The target is the single-stranded DNA-binding protein from Veillonella sp.

Target sequence: MNEVYLMGNLTKDVEIRYTKTNKMVCTYTVACSERFIAGDGTEKEVTAFVNCVSWNYDAEKVVHGKKGNRIMLNGRINTRSYEDSNNNKHYVTEVITKNVVLDTFKSNSTGDFESFGNDNKSEEVPF

Starting nanobody, numbered sequentially along the chain: QVQLVESGGGLVQAGDSLRLSCAASGRTSSIDTMAWFRQAPGKEREFVAAIRSDGGRTYYADSVRGRFTISKDNAKNTVNLRMNSLKSEDTAIYYCAAGDFDSDDGYFLEEMVDYWGQGTQVTVSS

Modelled complex:
């Protein structure tokens, strides 16, 4: 079984390309965050940045996605490797979507995280 | 507008060799890459091997590398898969596929396939 469920926000505008045979593909990264209380009593936030790929029908659902838009999806993990021009092997893990819902409504539903582009550190750091 | 027909499947013993063939017809000049996929019972279809139309560069899934060889006969418009040292886990329906794969980036996904064959059964008994 190979299934992934994600909910989070786009880290940048969705990238769009077409294959030679006119298949639409969209690539994007989802920031998936969670909060917890660390051992020292402070509130911490852990963010996973997950690369996602949507094809054809799913790509059409996300084609207008912008940085900060909320997104929910399920899919499968794909692992691949390639060698660059220097013979260095690169390993990629990404999610191939099966179902995706993009919320293009500009909302600060959970607060100020999206307004900073990178959490409450933006009050001291704009990132 | 492209038809793919597989042949050469059958029942063999573990350790045996088998050769699959795929005949392509129709508007074959538009084909970027020919590939083999397989589907074992209860599993998703998975990539096996591919060969590019330009230059004939080949690609293999790790599970078959060193045992399987993909080749192309341009005169007959056929793609062959020679399968050596067969194992019981190689038992599957083998599908010929044609598509626009992003092979240099390691992308061999069934979503990238434009044309499928009907499949040929390979059964490897112990």
């Amino acid at each position: 079984m190979n299934e992934v469920y994600l909910m989070g926000n786009l880290t940048k505008d969705v990238e769009i390309r077409y294959t030679k045979t006119n298949k639409m593909v969209c690539t994007y990264t989802v920031a998936c965050s969670e909060r917890f209380i660390a051992g020292d009593g402070t509130e911490k936030e852990v963010t996973a940045f997950v690369n996602c790929v949507s094809w054809n029908y799913d790509a059409e659902k996300v084609v207008h996605g912008k940085k900060g838009n909320r997104i929910m999806l399920n899919g499968r993990i794909n692992t691949r490797s390639y060698e660059d021009s220097n013979n260095n092997k690169h390993y990629v893990t990404e999610v191939i979507t099966k179902n995706v819902v993009l919320d293009t409504f500009k909302s600060n539903s959970t607060g100020d995280f999206e307004s900073f582009g990178n959490d409450n550190k933006s009050e001291e750091v704009p990132f | 507008q492209v038809q793919l027909v597989e042949s050469g499947g059958g029942l063999v013993q573990a350790g045996d060799s088998l050769r699959l063939s795929c005949a392509a017809s129709g508007r074959t000049s538009s084909i970027d890459t020919m590939a083999w996929f397989r589907q074992a019972p209860g599993k998703e279809r998975e990539f096996v091997a591919a060969i590019r139309s330009d230059g004939g560069r080949t690609y293999y899934a790790d599970s078959v590398r060193g045992r399987f060889t993909i080749s192309k006969d341009n005169a007959k418009n056929t793609v062959n898969l020679r399968m050596n040292s067969l194992k019981s886990e190689d038992t599957a329906i083998y599908y010929c596929a044609a598509g626009d794969f992003d092979s240099d980036d390691g992308y061999f996904l069934e979503e990238m396939v434009d044309y499928w064959g009907q499949g040929t059964q390979v059964t490897v008994s112990s």

All structures and binding effects described here were predicted by computer, not measured in a lab.

The first mutant carried L109I, in the binder's CDR3 loop, where leucine rested against the target's W55 and I96. Predicted binding was essentially unchanged, and the starting design remained the parent sequence. Isoleucine kept W55 but lost I96, and the binder's Y107 lost a hydrogen bond to the target's R80. A similarly sized hydrophobic side chain seemed an adequate substitute.

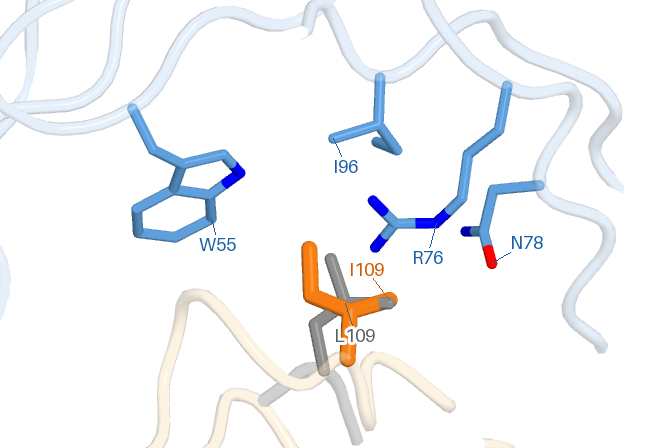
L109I beside target residues W55, R76 and I96, with the old side chain gray, the new one orange and the target's residues blue. Here and below, any dashes link polar atoms that lie close in one sampled model; the text counts only contacts that most of the models share.

E111A removed a CDR3 glutamate that lay against the target's W55 and formed a salt bridge with its R76. The mutant scored below the parent sequence. It had no reliable predicted pose, plausibly because alanine offers neither the charge nor the reach of glutamate.

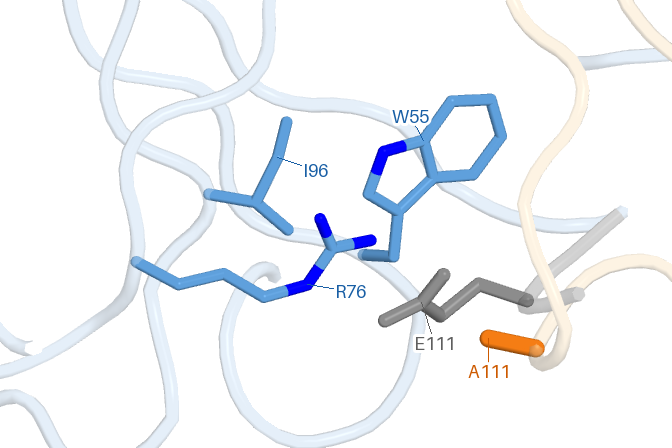
E111A with the target's W55, R76 and I96.

Next door, M112V replaced a methionine that also leaned on the target's W55. This mutant ranked worse and could not be placed on the target with confidence. Short, branched valine may be unable to follow methionine's path to the ring.

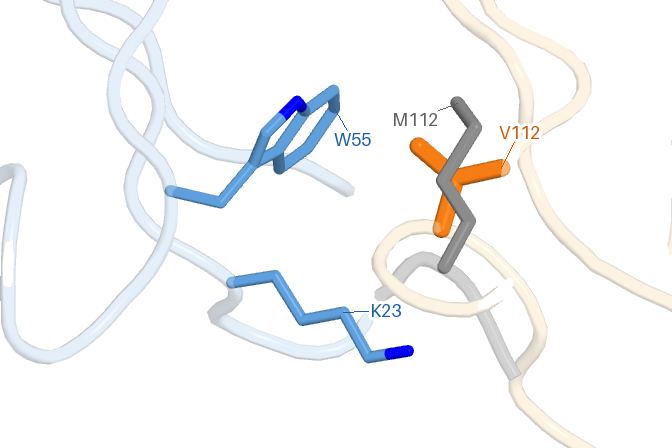
M112V near the target's K23 and W55.

Y107L changed a CDR3 tyrosine that both contacted and hydrogen-bonded to the target's R80 and E94. Predicted binding was reduced. No trustworthy pose emerged, but leucine lacks the ring and hydroxyl that probably suit this charged pair.

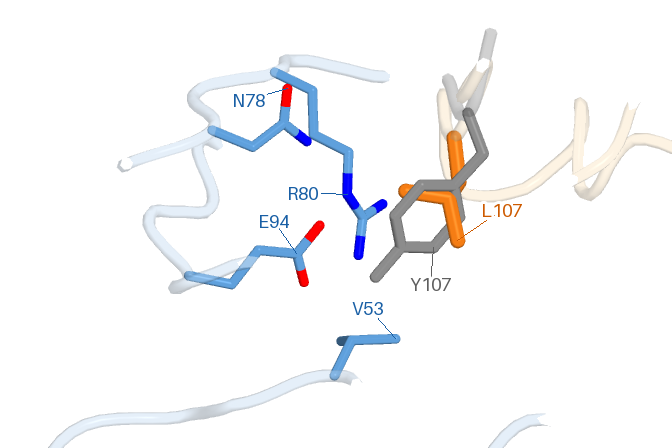
Y107L among the target's V53, R80 and E94.

L109P put proline in place of the leucine on the target's W55 and I96. The result was far inferior by the score, with no clear binding arrangement. Proline has less reach and restricts the backbone, so it may have distorted the loop.

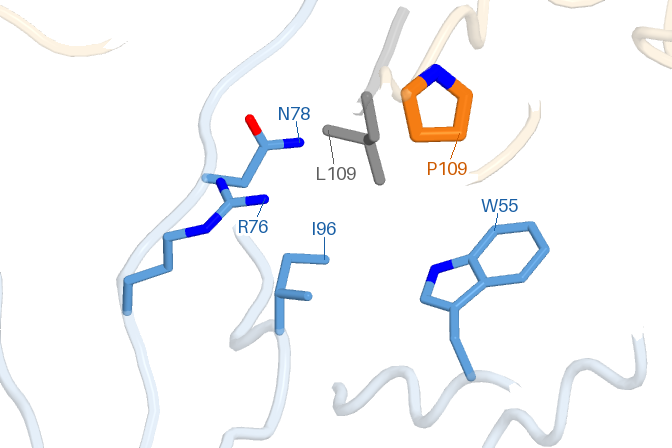
L109P with the target's W55, N78 and I96.

D105Q altered a CDR3 residue whose backbone hydrogen-bonded to the target's R80. Predicted binding improved, and this mutant became the parent sequence. The backbone bond survived. Elsewhere, the binder's D100 gained contact and a hydrogen bond with the target's T19, and Y107 reached the target's W55, while framework residue E44 lost its salt bridge to the target's K98. Since glutamine added no contact of its own, the benefit may have come from how the loop settled.

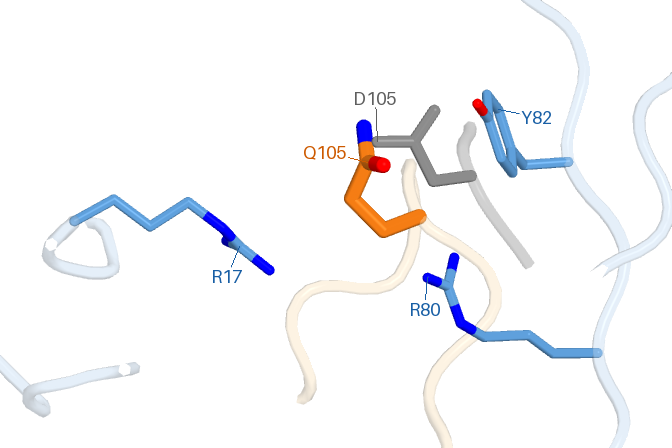
D105Q beside the target's R17, R80 and Y82.

In the new parent sequence, M112 touched the target's W55 and made a backbone hydrogen bond to its K23. With M112F, the design was expected to be a weaker binder. Phenylalanine kept the backbone bond but sat against the target's V25 instead of W55. The binder's Y107 also left W55, for the target's V53, and its D62 gained a salt bridge to the target's K89. Together with the valine result, this suggested that methionine's long, flexible chain suited W55 better than hydrophobic bulk alone.

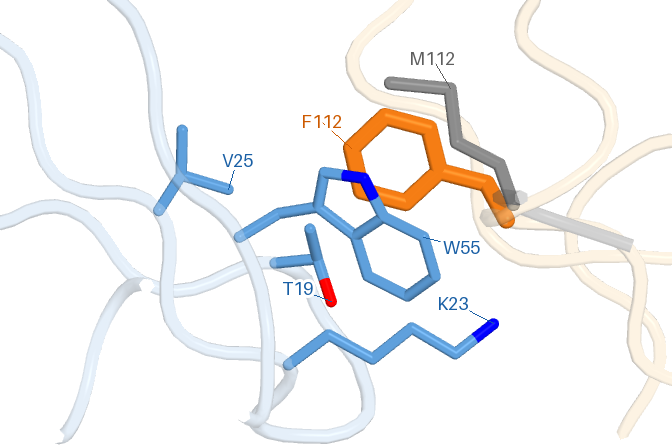
M112F with the target's K23, V25 and W55.

G106H added a side chain to a CDR3 glycine that only grazed the target's R80, S81 and Y82. The mutant scored far above the parent sequence and replaced it, carrying both D105Q and G106H forward. Histidine itself still hardly met the target. However, the binder's Q105 now lay against the target's Y82, V113 made a backbone hydrogen bond to the target's K23, and the E44 salt bridge to K98 returned. D100 lost hydrogen bonds to the target's T19 and T21, and Y107 left W55. Replacing flexible glycine may have steadied a useful loop shape, though the contacts alone do not explain so large a gain.

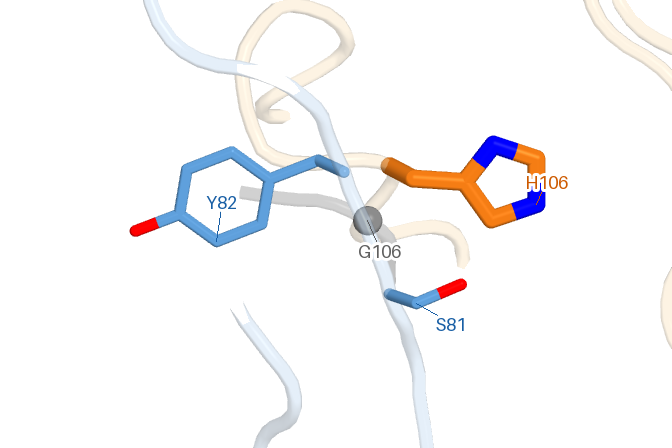
G106H next to the target's S81 and Y82.

E111I swapped the glutamate on the target's W55 and R76 for a hydrophobic residue. Predicted binding was greatly reduced. Isoleucine still touched W55, but the R76 salt bridge was gone, as were the binder's E44 link to K98 and its L109 contact with I96. Covering the tryptophan was apparently not enough without the negative charge.

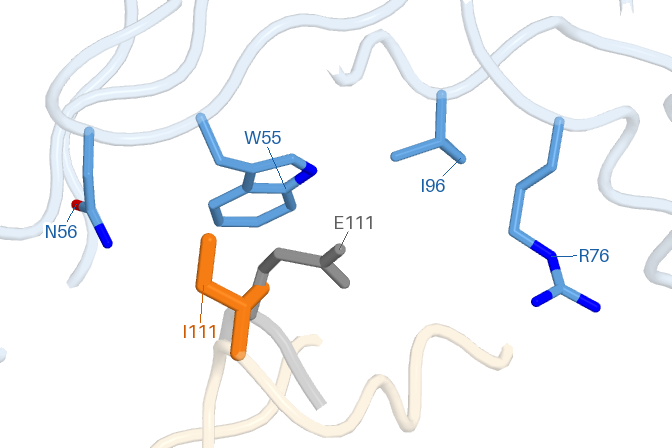
E111I among the target's W55, R76 and I96.

E111Y tried an aromatic ring at the same position, between the target's W55 and R76. It ranked far worse than the parent sequence and gave no dependable pose. Like alanine and isoleucine, tyrosine cannot form the salt bridge, which was the likely common problem.

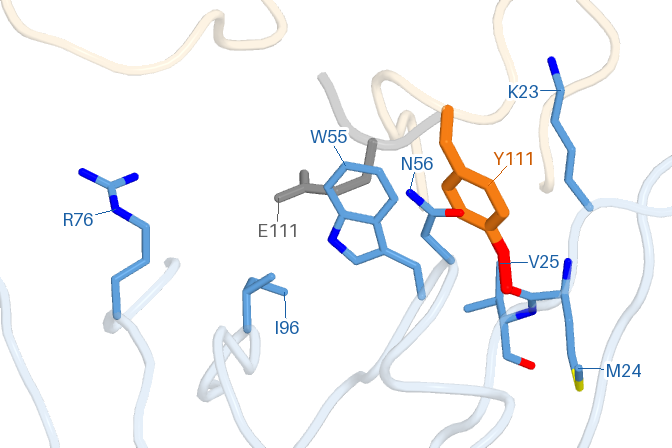
E111Y with the target's W55, N56 and R76.

L109Y enlarged the binder's leucine on the target's W55 and I96. This design was expected to be a much weaker binder, and its placement was uncertain. The hydrophobic patch may have had too little room for a tyrosine.

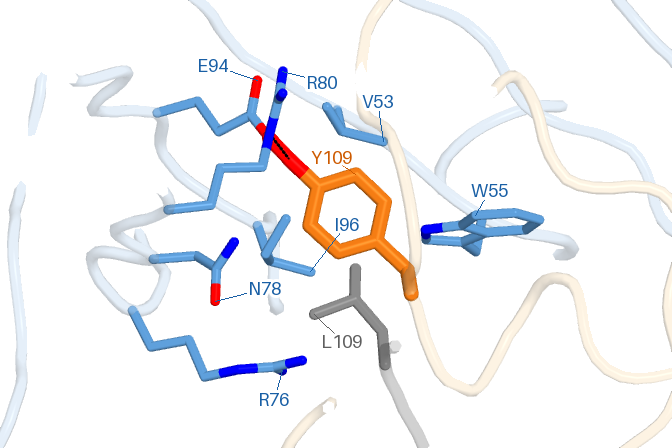
L109Y surrounded by the target's W55, R76, R80 and I96.

D104F replaced a CDR3 aspartate that only brushed the target's Y82 and E83. The mutant scored far below the parent sequence, without a convincing pose. The aspartate's faint contacts do not account for that loss.

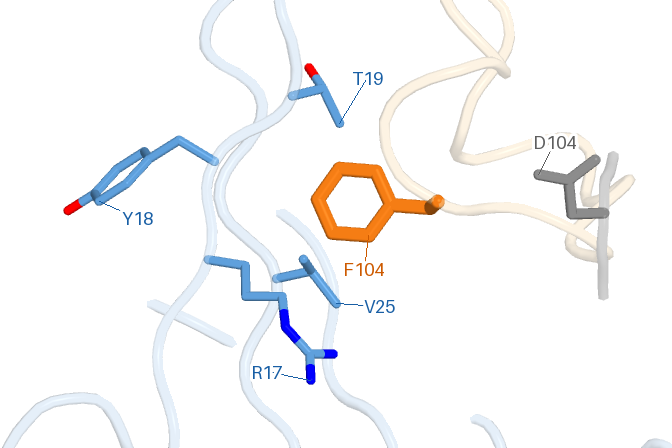
D104F laid onto the parent sequence's pose, near the target's R17, Y18 and T19.

D100L changed a CDR3 aspartate that lay against the target's T19 and K20 and hydrogen-bonded to the K20 backbone. Predicted binding fell sharply, and the complex could not be modelled confidently. Leucine's side chain cannot accept a hydrogen bond, probably making it a poor partner for this polar target loop.

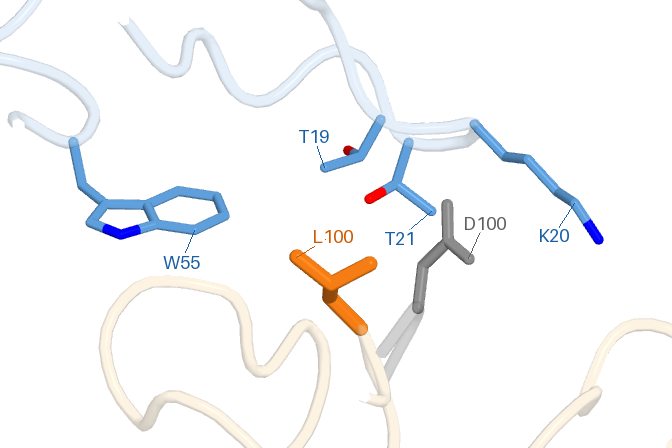
D100L laid onto the parent sequence's pose, beside the target's T19, K20 and T21.

D104N turned the aspartate near the target's Y82 and E83 into its neutral amide. It was far inferior by the score. Asparagine only skimmed the target's S81, and the binder's neighboring Q105 lost its backbone hydrogen bond to R80. With both phenylalanine and the similarly shaped asparagine faring badly, the charge may have mattered, perhaps by holding the loop in shape.

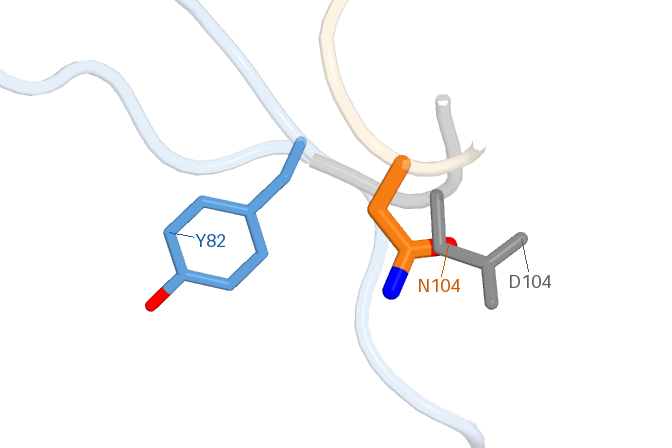
D104N near the target's Y82.

L109N placed a polar amide where leucine met the target's W55 and I96. The mutant ranked far worse and had no well-defined pose. Asparagine is close to leucine in size, so the loss of hydrophobic character was the likely cause.

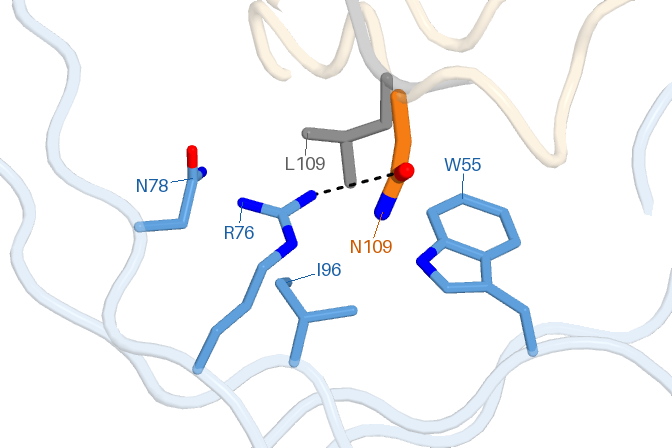
L109N with the target's W55, R76 and I96.

Y107V shortened the tyrosine that, in this parent sequence, lay on the target's R80 and E94 and hydrogen-bonded to E94. Predicted binding was much reduced. Valine kept contact with R80 but lost E94 entirely, presumably being too short and unable to donate a side-chain hydrogen bond.

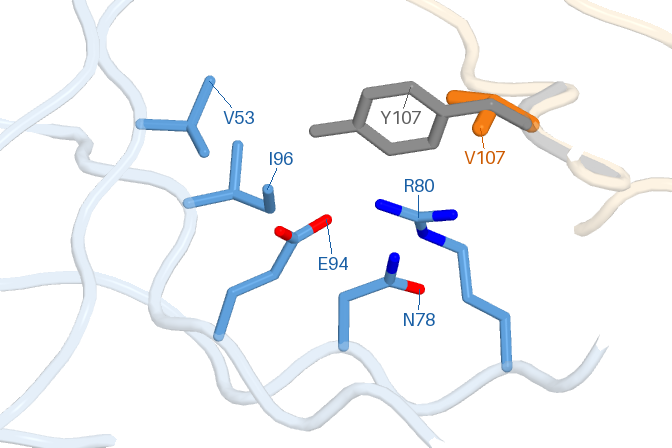
Y107V among the target's V53, R80 and E94.

Y107H offered a smaller polar ring in place of the tyrosine on the target's R80 and E94. It scored far below the parent sequence. Histidine hydrogen-bonded to both residues and touched the target's V53 and R80, but the pose shifted. The binder's L109 left W55, Q105 left Y82, and E44 lost K98. Its D54 gained a salt bridge to the target's K20 and D62 a hydrogen bond to the target's S81, while its R52 came close to the like-charged K20. Tyrosine's length probably let it reach E94 without pulling the rest of the binder out of place.

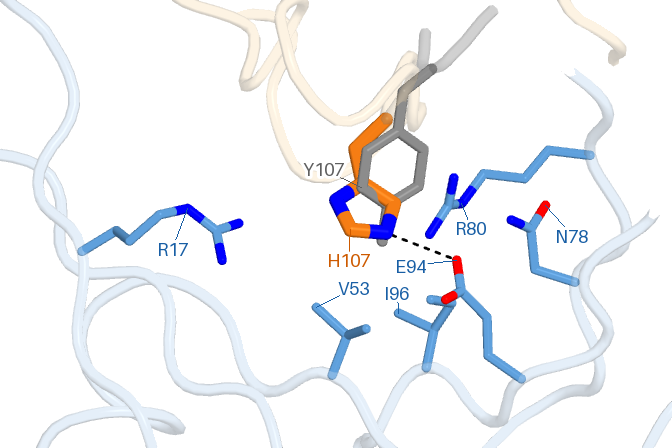
Y107H with the target's V53, R80 and E94.

The best design overall combined D105Q and G106H. It ranked far better than the starting nanobody, and its predicted interface was moderately confident.

Final sequence: QVQLVESGGGLVQAGDSLRLSCAASGRTSSIDTMAWFRQAPGKEREFVAAIRSDGGRTYYADSVRGRFTISKDNAKNTVNLRMNSLKSEDTAIYYCAAGDFDSDQHYFLEEMVDYWGQGTQVTVSS

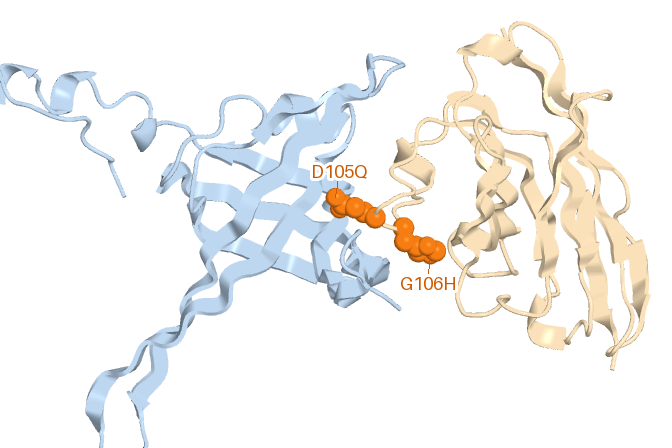
The whole final complex, with the target pale blue, the binder pale orange and the side chains that differ from the start as orange spheres.

Against this target, the predictions favored a CDR3 that covered the hydrophobic patch at W55 and I96 and matched the charges around it. Binder position 109 needed a medium-sized aliphatic side chain, leucine or isoleucine, and position 112 did best with flexible methionine. Position 111 favored glutamate for the target's R76, position 107 tyrosine for its R80 and E94, and position 100 aspartate for its T19 and K20 loop. The final model also had salt bridges from the binder's D32 to K20, D114 to K23, and E44 to R76 and K98, though these binder positions were never varied.

The predicted gains came from glutamine at 105 and histidine at 106, at the edge of the interface, probably through loop shape. The predictions argued against removing the acids at 100, 104 or 111, shrinking Y107, putting valine or phenylalanine at 112, or placing proline, a polar amide or a bulky ring at 109. Sparse contact was no guide to whether a position could be changed: G106 and D104 both hardly met the target, yet replacing them moved predicted binding strongly in opposite directions.